Interviewer: A proline sits in a loop of our target, beside a largely hydrophobic stretch of helix. The target is a hemerythrin-like domain-containing protein from Gammaproteobacteria, and the design is a 79-residue minibinder.

The target sequence: MTTSTRIILNADTIPRVDIDFMNNTHVEEIEMVKKLGKLVVAYQESAMPTKSETNAITQSLEKWLQHTEAHFERENVLMRETNFPVYLVHSGEHETALEQMARVVKAWQNGNDIDSIAEYVFNLWPAWFNSHVDSMDMITARFAVMNGFDSQSTPQE

The starting binder: SKAKREAINNIDKLMDFYRQMAKTEEDKAGYRKEKAKWLVIKGNGETSLAELQAFLTEVFKEFLKAIRADIAEKARRGQ

Predicted complex (target, then binder):
Amino acid sequence: MTTSTRIILNADTIPRVDIDFMNNTHVEEIEMVKKLGKLVVAYQESAMPTKSETNAITQSLEKWLQHTEAHFERENVLMRETNFPVYLVHSGEHETALEQMARVVKAWQNGNDIDSIAEYVFNLWPAWFNSHVDSMDMITARFAVMNGFDSQSTPQE
Amino acid sequence: SKAKREAINNIDKLMDFYRQMAKTEEDKAGYRKEKAKWLVIKGNGETSLAELQAFLTEVFKEFLKAIRADIAEKARRGQ
């Protein structure tokens, strides 16, 4: 009854936005999560997960968190440079998402809670990411371009 | 106050953005409804910051419906 539906995002099907660096970063993040998903499945299927398998998941989670922090900051900079009128709504979604990701990383570090990672990677994150891109990122990119931001540029830090 | 001026400026920007993005007659009607409310609110010197922020949220919700409808229509046409 409570079988979780696994959602696997594909770079070819995720909504594209009007700014190149955002689309490139979204593709990079999807690829990172797909690689982590394979590690999670292998870990769940292992009768005796090795230290190497555990370390690989730890490293993947930490790299993903760092990538996400940088990605969100770059979008926040774009919003500040273009005076995006709902900056606090979009950046608030970033803060909430980072808090959830940090909790998953901490749960893994404290007890190797693979089931929490699996729920996050295959359900919670893909649903959130697709919704976030299709709403906040779409609007942010379109507003920026309409206000003169070059779609091929990267915001200055 | 500075916070009220910023809220008014953000509502003005979002209303203009909404106007530019409203393509269907349904979306344009939604825009006109929110614009009429905004003109009353903007002309009232006694409007609180909390009321301005609540209106910004209302306009954002209506604008997002228009954007999501445009995205869904383009996906249906394969664009």

Designer: That proline is the target's Pro85, and the binder meets the site with helices 1 and 3. Every structure and binding effect here is a model's prediction, not an experimental finding. Each variant is compared with the parent sequence, meaning the best design so far.

Interviewer: In helix 1, binder Leu14 rests against target Pro85. Would Leu14 to Tyr be worth keeping?

Designer: Yes, predicted binding improves, and this becomes the parent sequence. Tyr14 still meets Pro85, but the binder shifts: its Asn10 and Lys13 leave the proline, its Leu56 arrives there, and its Met21 reaches target Met138. The gain may come from this repositioning.

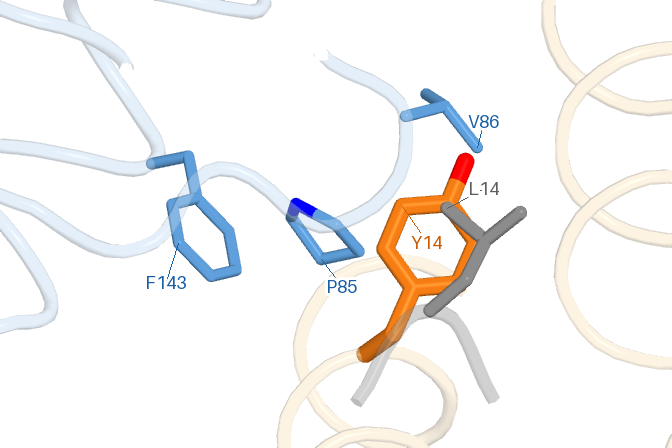
Leu14 to Tyr near target Pro85, Val86 and Phe143, with the old side chain gray, the new one orange and target residues blue. Here and below, any dashes link polar atoms that lie close in one sampled model; a bond that most other predictions lack is treated as absent in the text.

Interviewer: In helix 3, binder Arg68 forms a salt bridge with target Glu93 and a hydrogen bond to Ser135. True or false: Arg68 to Lys would outperform the parent sequence.

Designer: False, it is predicted to do far worse, so arginine stays. The variant cannot be placed reliably on the target. Perhaps lysine's single amine cannot replace arginine's broad guanidinium group in this arrangement.

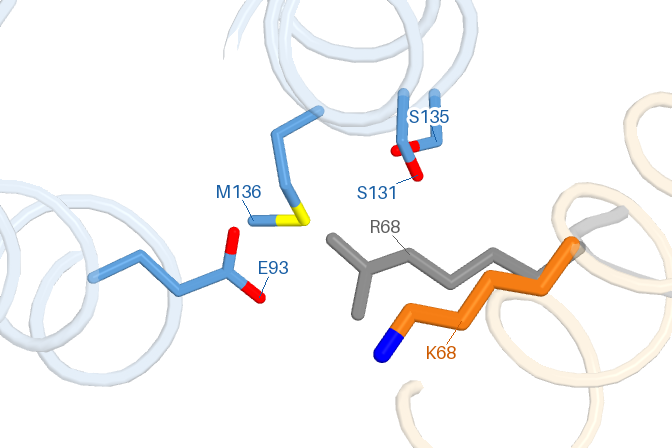
Arg68 to Lys, laid onto the parent's pose, with target Glu93, Ser131, Ser135 and Met136.

Interviewer: Binder Phe63, also in helix 3, lies against target Ile139. Is Phe63 to Trp deleterious?

Designer: No, it brings a large predicted advantage and is carried forward. Yet Trp63 has no stable contact with the target. Binder Lys61 now touches target Val89, but the contacts don't explain so large a gain.

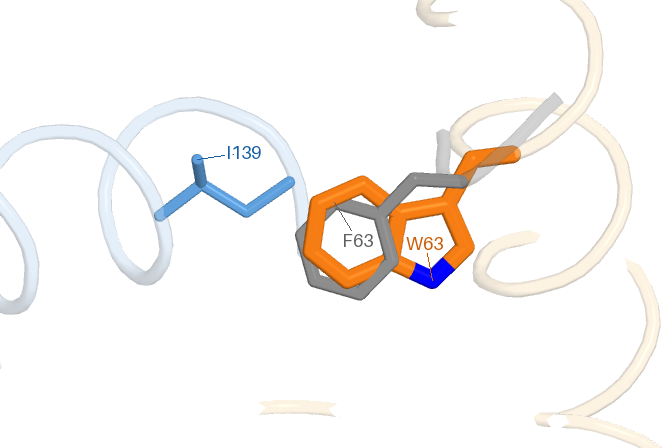
Phe63 to Trp beside target Ile139.

Interviewer: In this parent, binder Arg68 still engages target Glu93 and Ser135. Does Arg68 to Lys gain or lose affinity here?

Designer: It loses a great deal of predicted affinity and is dropped. The binder shifts, and Lys68 pairs with target Asp134 and touches Met138. Those contacts apparently fail to make up for arginine's in this background.

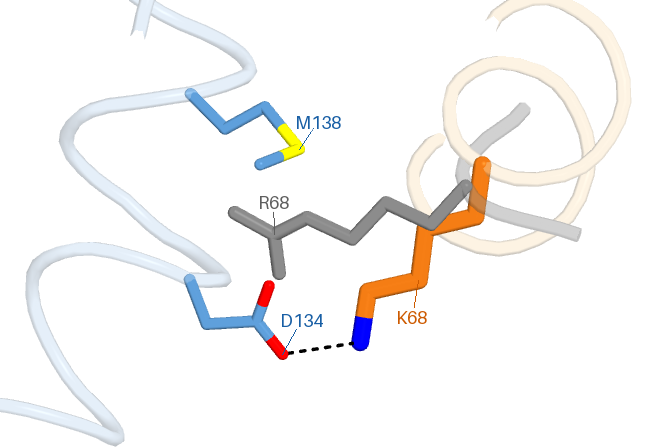
Arg68 to Lys near target Asp134 and Met138, with the old binder laid onto the new pose.

Interviewer: Binder Tyr14 touches target Pro85, binder Phe60 spans target Val86, Val89, Met136 and Ile139, and Trp63 has no steady partner. Do Tyr14 to Leu, Phe60 to Val and Trp63 to Thr together raise, lower or preserve binding?

Designer: They raise predicted binding, and all three enter the parent sequence. Leu14 touches target Pro85 and Val86, Val60 keeps only Val86, and Thr63 meets Ile139. The pose shifts, and binder Lys13 hydrogen-bonds to the backbone of target Asn83. Smaller side chains may let the helices settle differently, but no single mutation can take the credit.

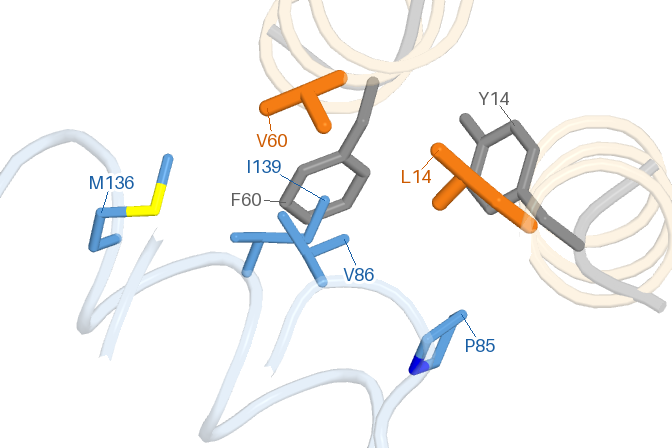
Phe60 to Val and Tyr14 to Leu near target Pro85, Val86, Met136 and Ile139, with the old binder laid onto the new pose.

Interviewer: Binder Arg68 now holds target Asp134 by a salt bridge and a backbone hydrogen bond. Binder Gly43 in helix 2 and Glu58 in helix 3 have no lasting target contact. Would Gly43 to Ala, Glu58 to Lys and Arg68 to Lys be worth adopting?

Designer: Not especially; predicted binding barely changes, and the parent stands. Ala43 and Lys58 stay off the target, while Lys68 keeps both links to Asp134 and adds target Met138. Lysine may suffice once the partner is Asp134, though the other mutations could mask a cost.

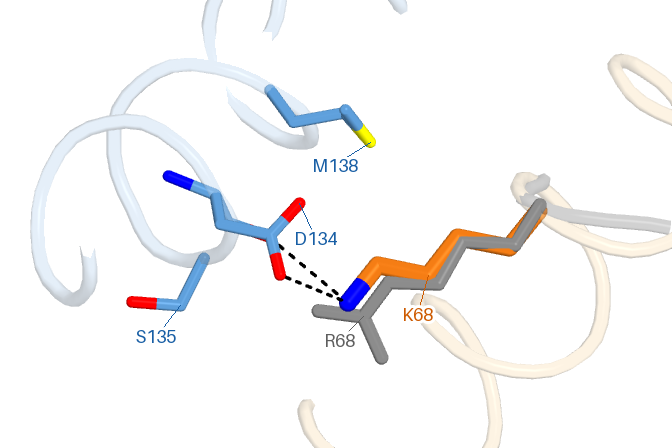
Arg68 to Lys with target Asp134, Ser135 and Met138.

Interviewer: Binder Asn10, in helix 1, leans on target Pro85. True or false: Asn10 to Phe would bind better than the parent sequence.

Designer: False, it is expected to bind far worse and is set aside. Phe10 still touches Pro85, and aromatic rings often suit proline, so the contacts leave this loss unexplained.

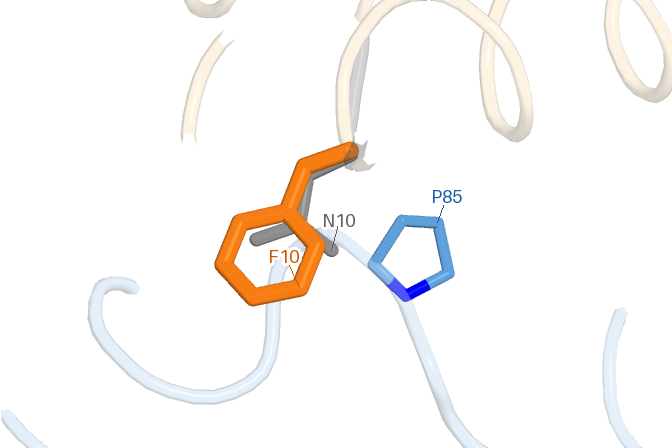
Asn10 to Phe beside target Pro85.

Interviewer: In helix 1, binder Phe17 sits among target Ile139, Arg142, Phe143 and Met146, and binder Met21 shares Arg142 and Met146. In helix 3, Ile71 covers target Met138. Is combining Phe17 to Asp, Met21 to Ser and Ile71 to Ala deleterious?

Designer: Yes, severely so in the prediction, and none is kept. The binder takes a different pose, with Asp17 forming a salt bridge to target Arg142 and neither Ser21 nor Ala71 holding a contact. A charge pair probably cannot repay so much lost hydrophobic packing, though the blame cannot be divided.

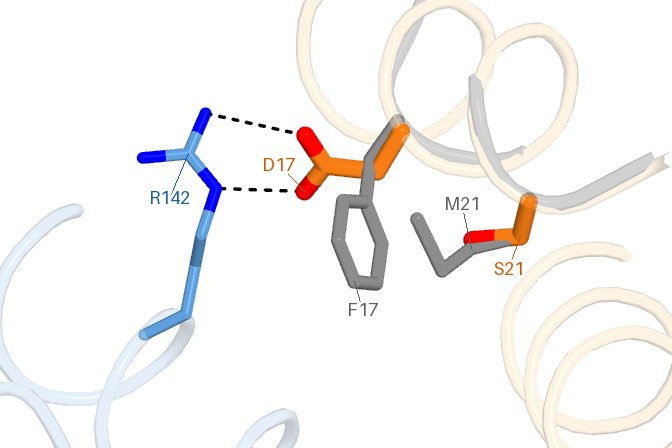
Phe17 to Asp and Met21 to Ser near target Arg142, with the old binder laid onto the new pose.

Interviewer: Binder Thr63 contacts target Ile139. Does Thr63 to Ile gain or lose affinity?

Designer: Neither; computed affinity is conserved, and threonine stays. Ile63 keeps that contact and binder Val60 joins it, while binder Met21 leaves target Arg142. Either beta-branched side chain seems to fit here.

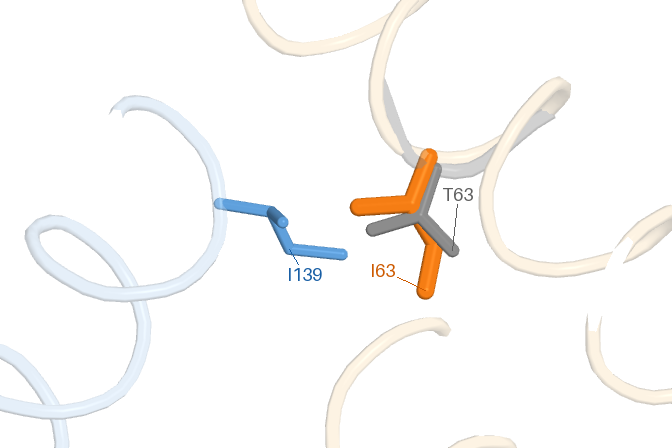
Thr63 to Ile against target Ile139.

Interviewer: Binder Phe17 reaches target Ile139, Arg142, Phe143 and Met146. Does Phe17 to Leu raise, lower or preserve binding?

Designer: It preserves modelled binding, leaving the parent unchanged. Leu17 retains only Phe143 and Met146, which suggests that a hydrophobic side chain can serve here without being aromatic.

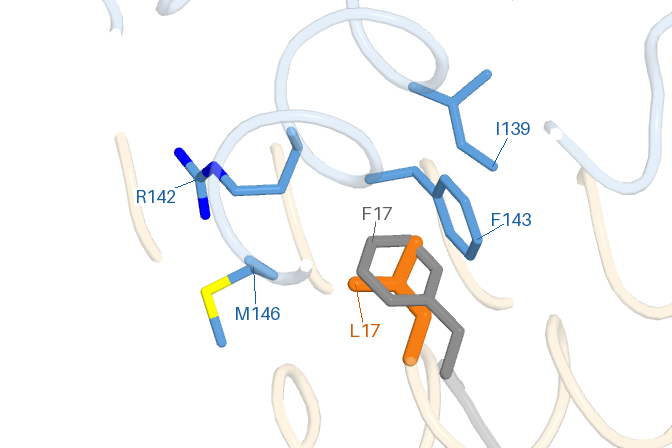
Phe17 to Leu among target Ile139, Arg142, Phe143 and Met146.

Interviewer: Binder Asn10 touches target Pro85. On helix 3, Leu64 nestles against target Ser135, Met138 and Ile139, and Asp70 forms a salt bridge with target Arg142. Would Asn10 to Arg, Leu64 to Val and Asp70 to Gly be worth keeping together?

Designer: No, predicted binding declines. Arg10 adds target Leu88, but Val64 no longer reaches Met138 and Gly70 gives up the salt bridge. Glycine may also loosen the helix. Any of the three could contribute.

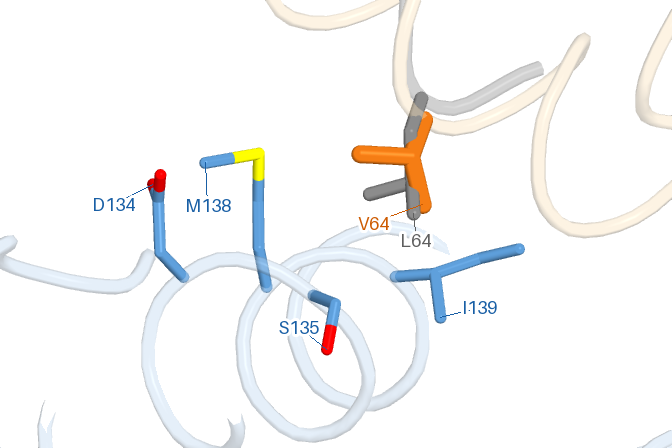
Leu64 to Val with target Asp134, Ser135, Met138 and Ile139.

Interviewer: Binder Lys13 bonds to the backbone of target Asn83 and lies along Pro85 and Phe143. True or false: Lys13 to Tyr would outperform the parent sequence.

Designer: False, the two are predicted to tie, so lysine remains. Tyr13 lies against the same residues and hydrogen-bonds to target Asn147 instead, plausibly an even trade.

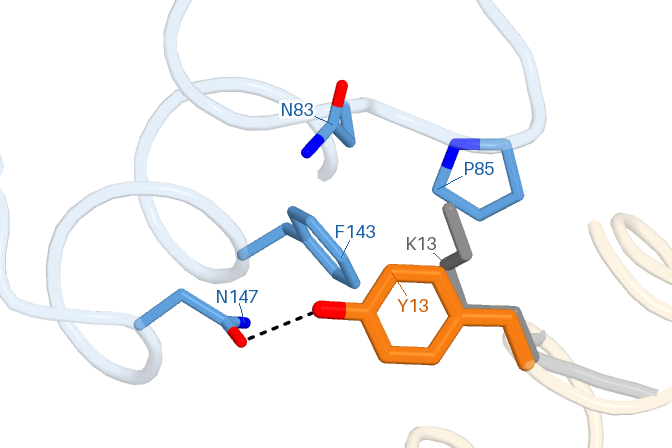
Lys13 to Tyr with target Asn83, Pro85, Phe143 and Asn147.

Interviewer: Take Lys13 to Gln, Thr63 to Val and Leu64 to Lys. On the target, Lys13 meets Asn83, Pro85 and Phe143, Thr63 meets Ile139, and Leu64 meets Ser135, Met138 and Ile139. Is the combination deleterious?

Designer: Yes, it weakens predicted binding and is not adopted. Gln13 keeps only Pro85, and Val63 just grazes Ile139. Lys64 retains leucine's neighbours but puts a charge beside hydrophobic side chains. That could be costly, though this variant doesn't isolate it.

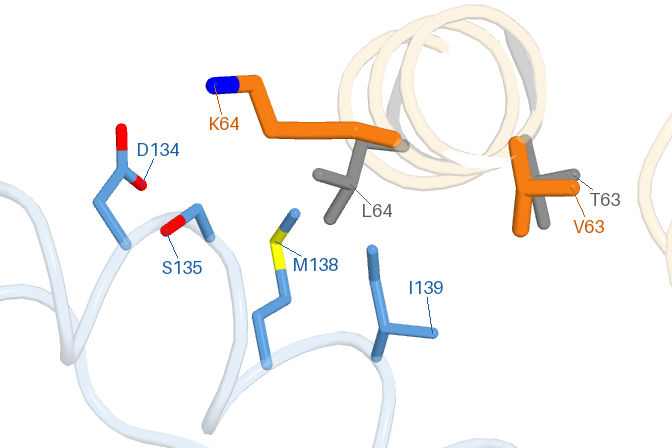
Leu64 to Lys and Thr63 to Val with target Asp134, Ser135, Met138 and Ile139.

Interviewer: Binder Ile41, in helix 2, makes no consistent contact with the target. Does Ile41 to Val gain or lose affinity?

Designer: Neither; expected affinity holds, and the parent stands. Val41 is also off the interface, which is probably why trimming it matters little.

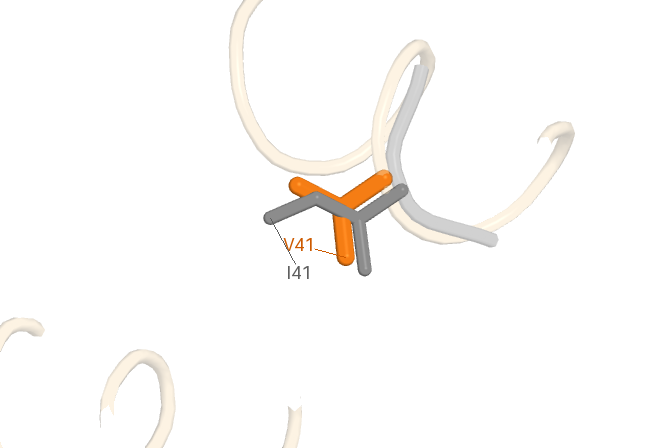
Ile41 to Val, with no target residue close enough to draw.

Interviewer: Binder Lys13 engages target Asn83, Pro85 and Phe143, binder Arg68 pairs with target Asp134, and Asp27 in helix 2 has no regular target partner. Do Lys13 to Ile, Asp27 to Thr and Arg68 to Lys raise, lower or preserve binding?

Designer: They preserve predicted binding and are not carried forward. Ile13 loses Asn83 but keeps the other contacts, and Thr27 stays clear. Lys68 again holds Asp134 and touches target Met138, which binder Ile71 releases. Keeping the charge pair and most of the packing may be enough.

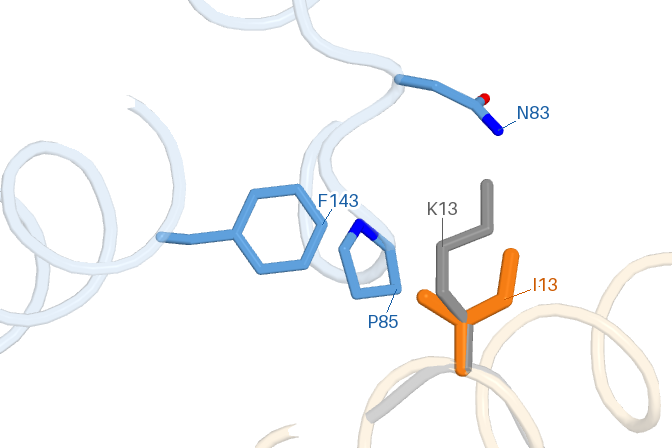
Lys13 to Ile with target Asn83, Pro85 and Phe143.

Interviewer: Binder Met21 lies across target Arg142 and Met146. Would Met21 to Trp be worth adopting?

Designer: No, modelled binding declines. Trp21 keeps both partners and binder Ile71 gains Arg142, but binder Ile67 loses target Met138 and Ile139. The bulky ring may disturb how helix 3 sits.

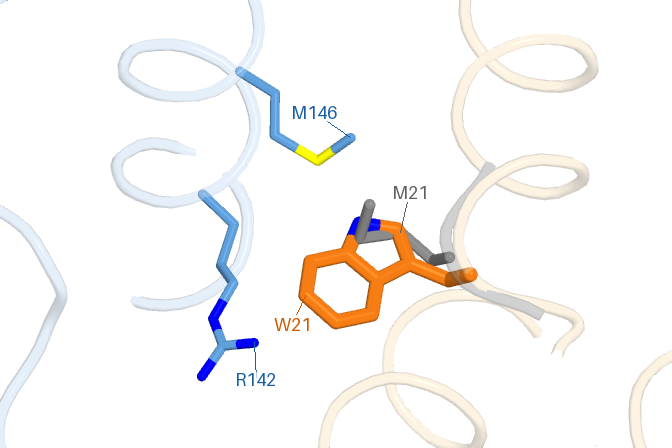
Met21 to Trp beside target Arg142 and Met146.

Interviewer: Binder Lys13 has its hydrogen bond to target Asn83 and its packing against Pro85 and Phe143. True or false: Lys13 to Ile alone would beat the parent sequence.

Designer: False, the prediction is a tie, and lysine stays. Ile13 still covers Pro85 and Phe143, so the hydrogen bond appears dispensable when that packing remains.

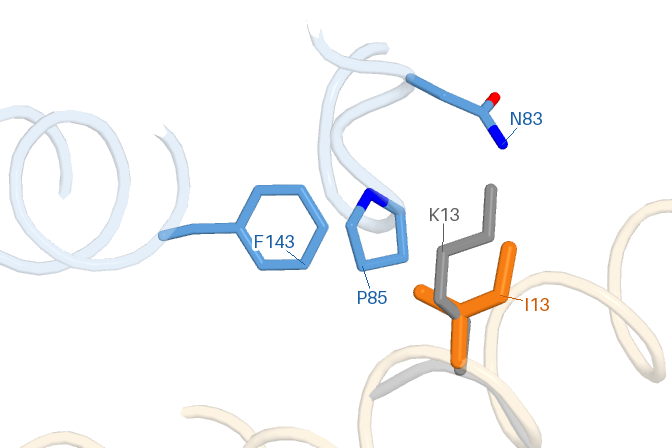
Lys13 to Ile near target Asn83, Pro85 and Phe143.

Interviewer: Which design comes out best overall?

Designer: The one made by Tyr14 to Leu, Phe60 to Val and Trp63 to Thr, which is predicted to bind far better than the start, with a confidently modelled interface. Since Leu14 is restored, it differs from the start only by Phe60 to Val and Phe63 to Thr.

Its sequence: SKAKREAINNIDKLMDFYRQMAKTEEDKAGYRKEKAKWLVIKGNGETSLAELQAFLTEVVKETLKAIRADIAEKARRGQ

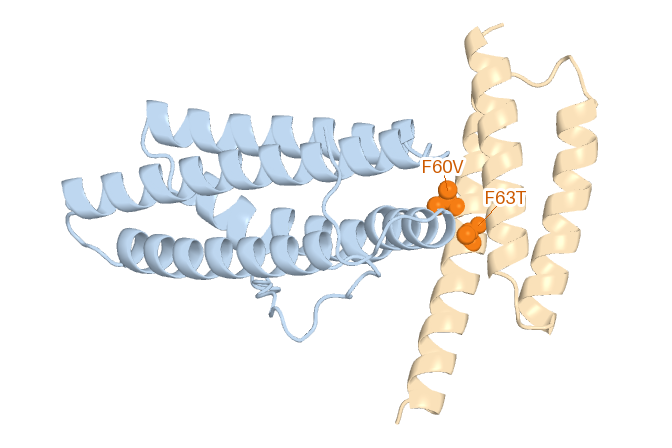
The whole final complex, with the target pale blue, the binder pale orange and side chains that differ from the start as orange spheres.

Interviewer: So what does this target want from a binder?

Designer: The predictions favor hydrophobic packing of moderate bulk, flanked by charge pairs. At the target's Pro85 and Val86 loop, that means binder Asn10, Leu14 and Val60, plus a residue at 13 that also reaches target Phe143; lysine, tyrosine and isoleucine all serve.

Along the target helix from Met138 to Met146, they favor phenylalanine or leucine at binder position 17, methionine at 21 and threonine or isoleucine at 63, supported by Leu64, Ile67 and Ile71. Binder Arg68 and Asp70 pair with target Asp134 and Arg142 respectively. Arginine is the safer choice at 68, since lysine is tolerated only in combinations built on the final design.

They argue against phenylalanine at 10 and tryptophan at 21. From combined mutations only, they also discourage stripping the hydrophobic side chains from 17, 21 and 71, shortening or charging 64, and putting glycine at 70.